Interviewer: The site poses a mixed chemical problem: exposed hydrophobic side chains lie among charges of both signs, and one small binder has to accommodate them all. The target is a betaproteobacterial [ribosomal protein bS18]-alanine N-acetyltransferase.

Its sequence is: MSAQLKVEPVSLRFQKLAEHQLPAVVAIESSVYAFPWTHGNFRDSLYSAYDCIGAWHGDELVGYSVTMPALEEMHLLNLAVAKHWQGRGIGATILQHLIAEAGPTKCEVIYLEVRPTNIAGLRLYARFGFRQLGLRRDYYPAVTGREDALFLGLNIKASVPHAPR

The starting design, an 84-residue minibinder, is: MTLEEQIEEAIEEVVEEGVAAARKIVEELLEDEDVRKSLKELSKEELKEIHRKFRDLPPNQKPLIAVIAVFKLLEEYHKELKAQ

Predicted starting complex, target first:
Amino acid sequence: MSAQLKVEPVSLRFQKLAEHQLPAVVAIESSVYAFPWTHGNFRDSLYSAYDCIGAWHGDELVGYSVTMPALEEMHLLNLAVAKHWQGRGIGATILQHLIAEAGPTKCEVIYLEVRPTNIAGLRLYARFGFRQLGLRRDYYPAVTGREDALFLGLNIKASVPHAPR
Amino acid sequence: MTLEEQIEEAIEEVVEEGVAAARKIVEELLEDEDVRKSLKELSKEELKEIHRKFRDLPPNQKPLIAVIAVFKLLEEYHKELKAQ
Repeated sequence: MSAQLKVEPVSLRFQKLAEHQLPAVVAIESSVYAFPWTHGNFRDSLYSAYDCIGAWHGDELVGYSVTMPALEEMHLLNLAVAKHWQGRGIGATILQHLIAEAGPTKCEVIYLEVRPTNIAGLRLYARFGFRQLGLRRDYYPAVTGREDALFLGLNIKASVPHAPR
Repeated sequence: MTLEEQIEEAIEEVVEEGVAAARKIVEELLEDEDVRKSLKELSKEELKEIHRKFRDLPPNQKPLIAVIAVFKLLEEYHKELKAQ
């Protein structure tokens, strides 16, 4: 087995985002996505009672997530890790946090959309057992035309799988 | 109009006004006694099925964020109506 370059876990605190922290969120968002959410999108999320959670290493924001629960579903709307922190398992730690927070609730499933070209995201979600449930054609903007989204789900209550709807 | 058609109109209003207006729009929808009665008569499973129908529409017809916002609020009011 080859030696791994970086093995140390990154210690993270999870905390609801506040409006004054949005410039740091937007800086990360703009640096990691070709079609980033706007400052206004994040502000609207905060005031609309979405669960906007920052991941902090010391005083530095290193990642965040935006989720919205509805009807025993949790929709993961955004998940990002600052570019210079990527490759250290932070995305997995954020996702583990979301799953742990959902466990004692009525939530039965986490859904998300992801670009087929987001290979790192797809590998992360596959590792956690997310399964592809469908395809949303022309969902995302792209440099040329539009890009489909893969619709993925993770059942978080250990129950008999439901028939497709 | 059916409940589904009234929900669709509420979603369209949220698209036009923004997600921050979703609570006001849903509350206005529920000022109609017939709408409240129709919502109360739904089982939880029926409400989930209507949600899936709108959730699964192409995004260029109904932005997903507006759909989720409306159904989060409909779930809240459905619970309140059932508890009465």

Designer: All structures and binding effects here come from prediction, not laboratory measurement. Each mutant is built on the running best and compared with it.

Interviewer: Binder K72, in helix 5, rests against target M68. Would the K72M mutant outcompete the starting design?

Designer: No, it is predicted to lose, so the mutation is dropped. No reliable pose emerges. Methionine looks a reasonable partner for another methionine, and the contacts don't explain the loss.

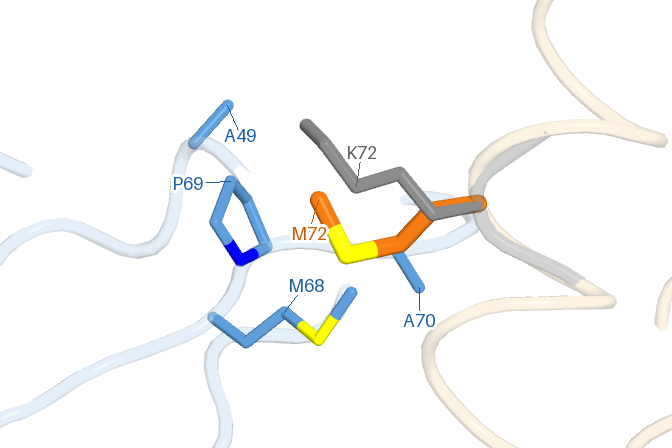
K72M laid onto the earlier design's pose near target A49, M68, P69 and A70, with the old side chain gray, the new one orange and target residues blue. In every panel, a dashed line is a polar contact in that particular model; the text follows the consensus of the predictions, so the two can differ.

Interviewer: Binder I68, also in helix 5, packs against target M68 and H75. Will the target be bound less tightly after I68K?

Designer: Yes, less tightly in the prediction, and I68 stays. The binder's placement becomes uncertain. Burying a charge where a hydrocarbon sat is probably costly.

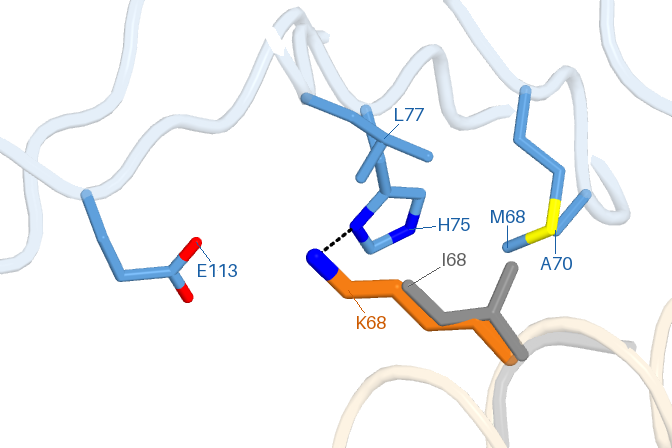
I68K with target M68, A70, H75, L77 and E113.

Interviewer: Could I68V, at that same contact, cost the binder some of its grip?

Designer: Yes, the predicted grip loosens, again without a dependable pose, so it is discarded. Valine is hydrophobic but one carbon shorter, which suggests that filling the space matters too.

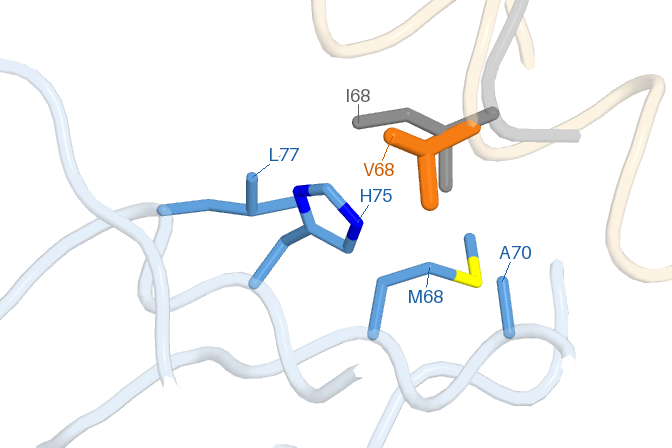
I68V with target M68, A70, H75 and L77.

Interviewer: Binder K44, in helix 4, lies against target E72 and forms a salt bridge with it. Is K44R worth it?

Designer: Probably, yes. A gain in binding is predicted, and this becomes the running best. Arginine keeps the bridge, though it also approaches the like charge of target K106. The contacts offer no clear reason for the gain.

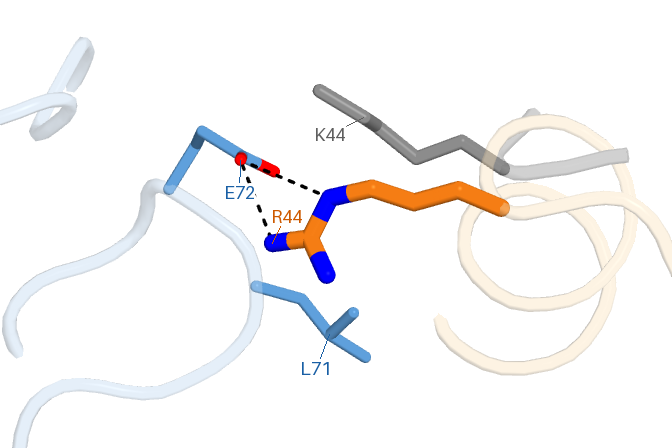
K44R with target L71 and E72.

Interviewer: A turn along, binder K48 touches target L71 and E72, with a salt bridge to the latter. Would K48H outcompete the running best?

Designer: No, it is predicted to lose badly, so K48 remains. No trustworthy pose is found. Histidine is shorter and mostly neutral, so it probably cannot both cover the leucine and pair with the glutamate.

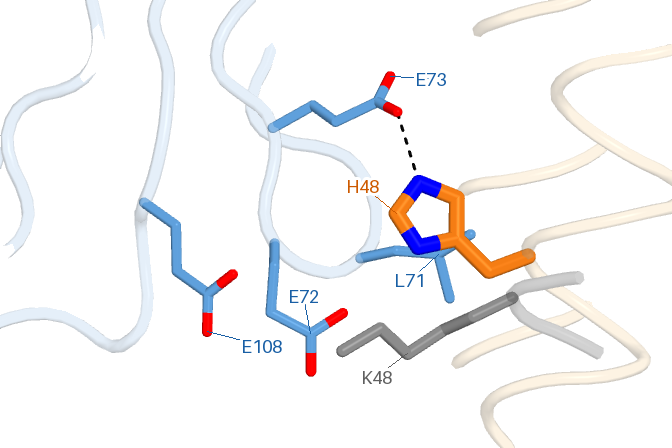
K48H with target L71, E72, E73 and E108.

Interviewer: Binder R55, in helix 4, contacts target E73, H75 and Y111, makes a salt bridge to E73, and hydrogen-bonds through its backbone to target R136. Binder K72 still touches target M68. Will binding be less tight after R55N with K72L?

Designer: Yes, far less tight by prediction, and neither is kept. The pose is unresolved. Asparagine lacks arginine's reach and charge, but the pairing prevents assigning blame.

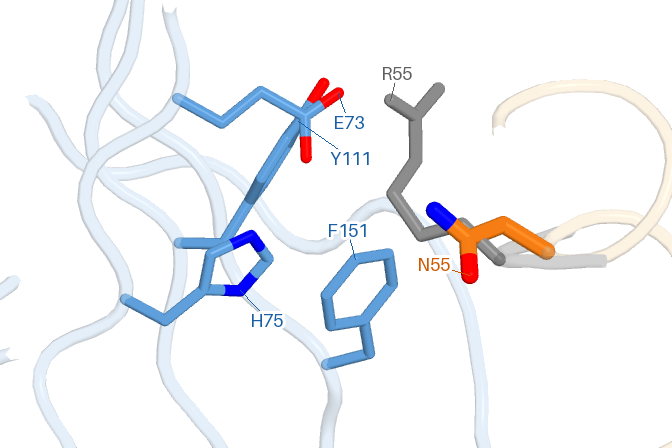
R55N laid onto the earlier design's pose near target E73, H75, Y111 and F151.

Interviewer: Binder P58 sits in a loop with no steady target contact. Could P58W cost some grip?

Designer: No, the modelled grip tightens, giving a new running best. Tryptophan only grazes target R136. However, binder N60 and Q61 now pack on target Y139, and binder R44 on target K106, while binder R55 leaves target Y111 and binder P59 leaves target R136. Replacing proline may let the loop settle differently.

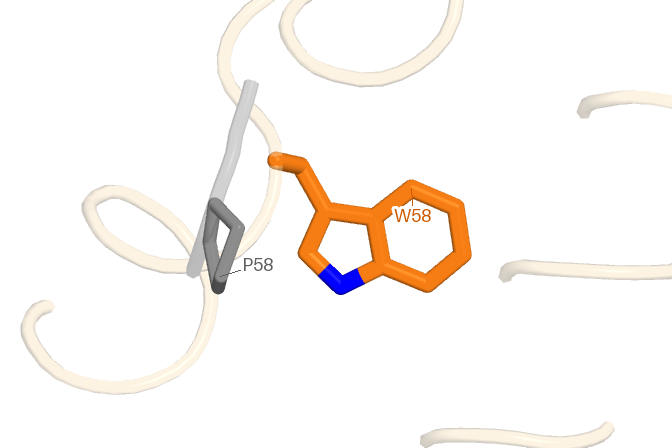
P58W, with the old binder laid onto the new pose and no target residue close enough to draw.

Interviewer: Binder R44 now bridges to target E72 and lies against target K106. Is R44L worth it?

Designer: Not for binding; no change is expected, so arginine stays. Leucine just brushes target L71 and E72. Binder R55, L64 and F71 gain contacts with target Y111, R136 and L71, respectively. Those, or relief from the nearby lysine's charge, may offset the lost bridge.

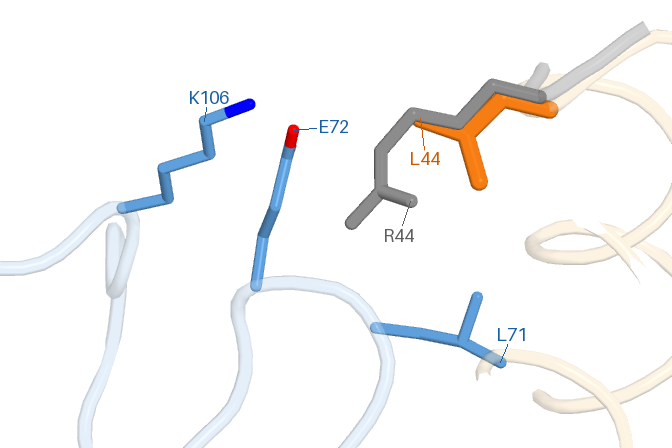
R44L with target L71, E72 and K106.

Interviewer: Binder A20, in helix 2, skims target D44 and S48, and binder N60, in the loop, rests on target Y139. Would A20P with N60T outcompete the running best?

Designer: Yes, it is predicted to, and both carry forward. Proline packs on target D44, and threonine keeps the tyrosine contact. Binder Q61 gains hydrogen bonds to target W37 and the backbone of target L77, while binder R44 parts from target K106. Better seating of Q61 could explain the gain, but neither mutation can take sole credit.

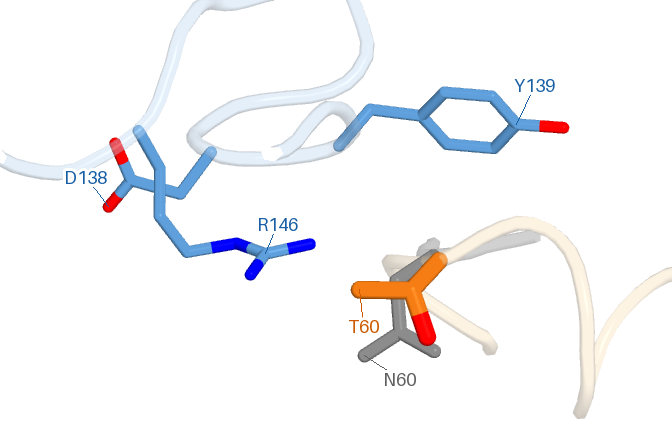
N60T with target D138, Y139 and R146.

Interviewer: Binder I68 still meets target M68 and H75. In this updated design, will I68V leave the target less tightly bound?

Designer: Yes, much less tightly, the prediction says, with no credible pose. Isoleucine stays. Seeing a loss in two backgrounds strengthens the inference that its extra carbon fills useful space.

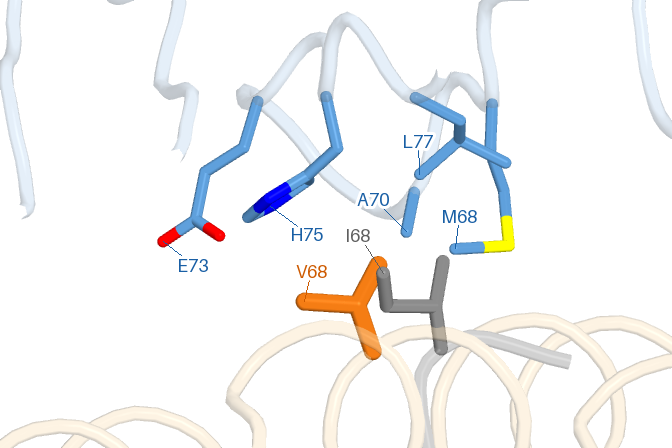
I68V with target M68, A70, E73, H75 and L77.

Interviewer: Binder T60 touches target Y139. Binder E75, in helix 5, packs on target L71, hydrogen-bonds to its backbone and forms a salt bridge with target K106. Could T60N with E75H cost some grip?

Designer: Yes, the computed grip loosens greatly, and both are dropped. Asparagine only skirts target Y139 and R146. Histidine still touches target L71 but loses both polar interactions. Binder K72 gains a hydrogen bond to the target P69 backbone, yet binder L47 and H51 lose target L71, and binder K48 stops packing on target E72. The glutamate may hold that loop in place, though its effect isn't isolated.

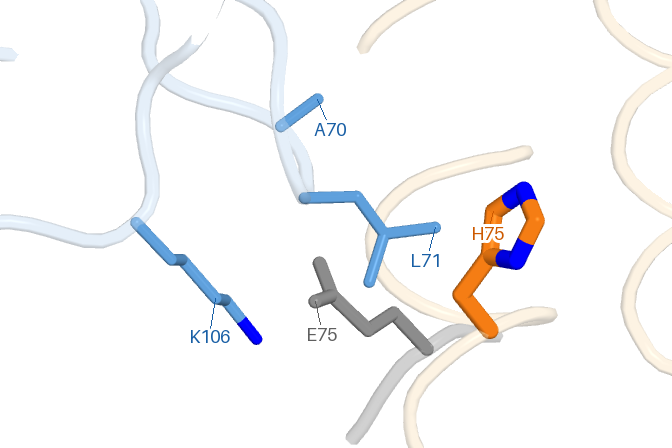
E75H with target A70, L71 and K106.

Interviewer: In helix 5, binder A69 hardly reaches target M68, and binder K72 now rests on target A49. Is A69Q with K72H worth it?

Designer: Not for binding; the prediction is about level, so neither is adopted. Glutamine packs on target M68, while histidine keeps target A49 and hydrogen-bonds to the target P69 backbone. Binder Q61 loses its bond to target L77, and binder I65 leaves target Y50. Gains and losses may cancel.

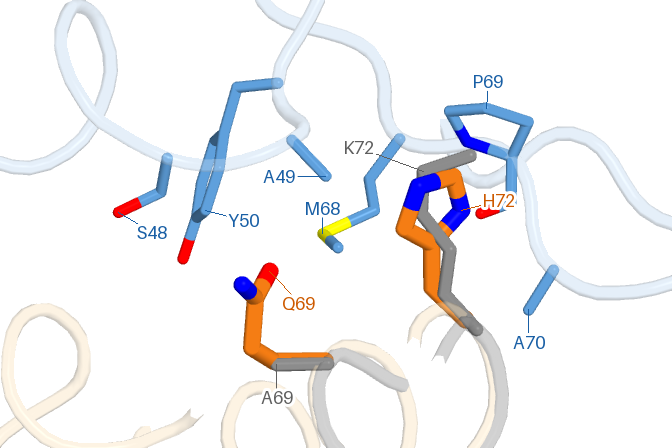
K72H and A69Q with target S48, A49, Y50, M68, P69 and A70.

Interviewer: Binder R55 lies across target E73, H75 and Y111, bridging to E73. Its backbone bonds to target R136, whose like charge is close by. Would R55H alone outcompete the running best?

Designer: No, it is predicted to lose by a wide margin, and R55 is retained. No pose is convincing. As with asparagine, a shorter, largely uncharged side chain probably cannot span these partners or keep the bridge.

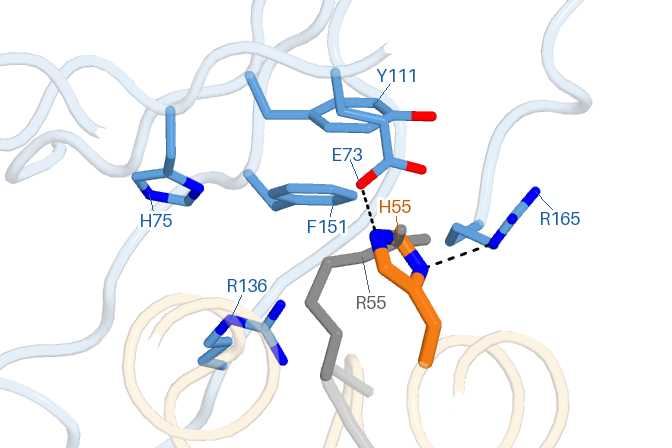
R55H with target E73, H75, Y111, R136, F151 and R165.

Interviewer: Binder H51, in helix 4, packs on target L71 and hydrogen-bonds to target E73. Will binding be less tight after H51F?

Designer: No, it is predicted to be tighter, making this the running best. Phenylalanine gives up the hydrogen bond but covers target A70, L71 and E73. Binder K72 gains a bond to the target P69 backbone, although binder E75 nears the like-charged target E72. Broader nonpolar packing seems to outweigh the lost bond.

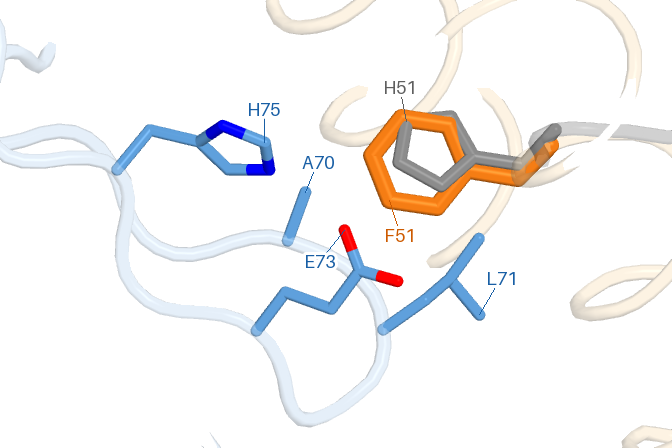
H51F with target A70, L71, E73 and H75.

Interviewer: Binder I25, in helix 2, has no lasting contact with the target. Could I25V cost some grip?

Designer: No, the predicted grip stays about as before, and I25 is left in place. Valine makes no steady contact either, so trimming a carbon here probably leaves the interface undisturbed.

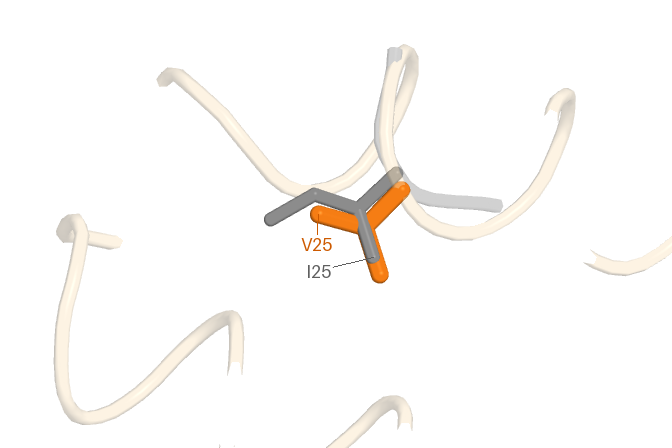
I25V, with no target residue close enough to draw.

Interviewer: Binder W58 grazes target R136, and binder K72 hydrogen-bonds to the target P69 backbone. Is W58A with K72Q worth it?

Designer: Probably, yes. Binding is predicted to improve, and both join the running best. Alanine's backbone hydrogen-bonds to target R136. Glutamine bonds to the backbones of target A49 and P69 and packs on target P69 and A70. Binder R52 and R55 reach target H162, while binder T60 and L64 lose target Y139. A smaller residue may let the loop sit closer, but the two effects aren't separated.

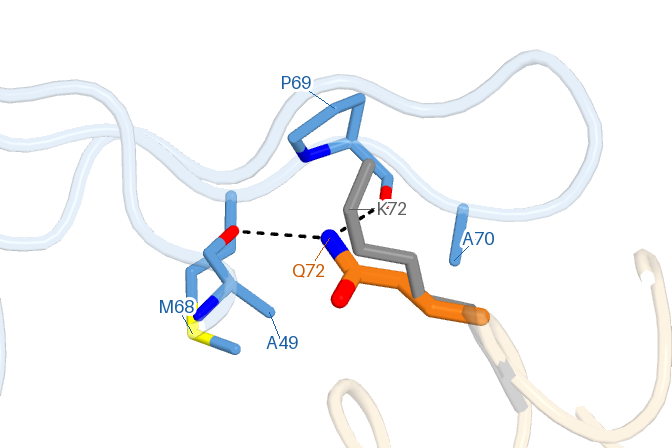
K72Q with target A49, M68, P69 and A70.

Interviewer: Q72A removes the binder side chain that touches target A49, P69 and A70. Would that mutant outcompete the running best?

Designer: Plausibly not; they look evenly matched in the prediction, so glutamine stays. Alanine keeps only target A70. Binder A69 gains packing on target M68, and binder R55 stops packing on target H162. Glutamine's hydrogen bonds therefore seem dispensable, and the preceding gain may owe more to W58A or to removing the lysine.

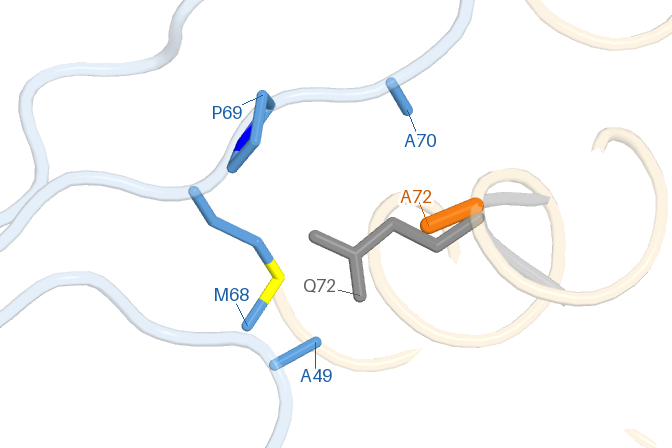
Q72A with target A49, M68, P69 and A70.

Interviewer: Which design comes out best overall?

Designer: The one carrying A20P, K44R, H51F, P58A, N60T and K72Q relative to the start. It is predicted to bind far better, with a confidently modelled interface.

Its sequence is: MTLEEQIEEAIEEVVEEGVPAARKIVEELLEDEDVRKSLKELSREELKEIFRKFRDLAPTQKPLIAVIAVFQLLEEYHKELKAQ

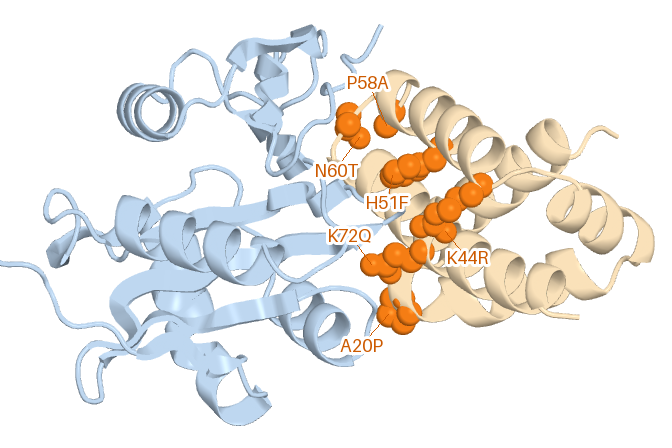
The whole final complex, with the target pale blue, the binder pale orange and side chains that differ from the start as orange spheres.

Interviewer: What does this target want from a binder?

Designer: The predictions favor helices 4 and 5 fitted around the target stretch from M68 to H75. That means isoleucine at binder position 68 against target M68 and H75, phenylalanine at binder 51 over target A70, L71 and E73, and long cations at binder 48 and 55 for target E72 and E73. Binder L47, F71 and E75 also surround target L71, and the glutamate looks worth keeping, though it changes only in a pair. Farther out, binder Q61 bonds to target W37 and L77, while binder V19 and I65 cover target Y50.

There is more latitude at binder 44, where leucine matches arginine, and at 72, where alanine matches glutamine, although methionine fares worse than lysine there. Binder 58 appears to benefit from losing proline without needing bulk. Above all, the predictions argue against shortening or charging binder I68, and against trading binder K48 or R55 for shorter, mostly neutral residues.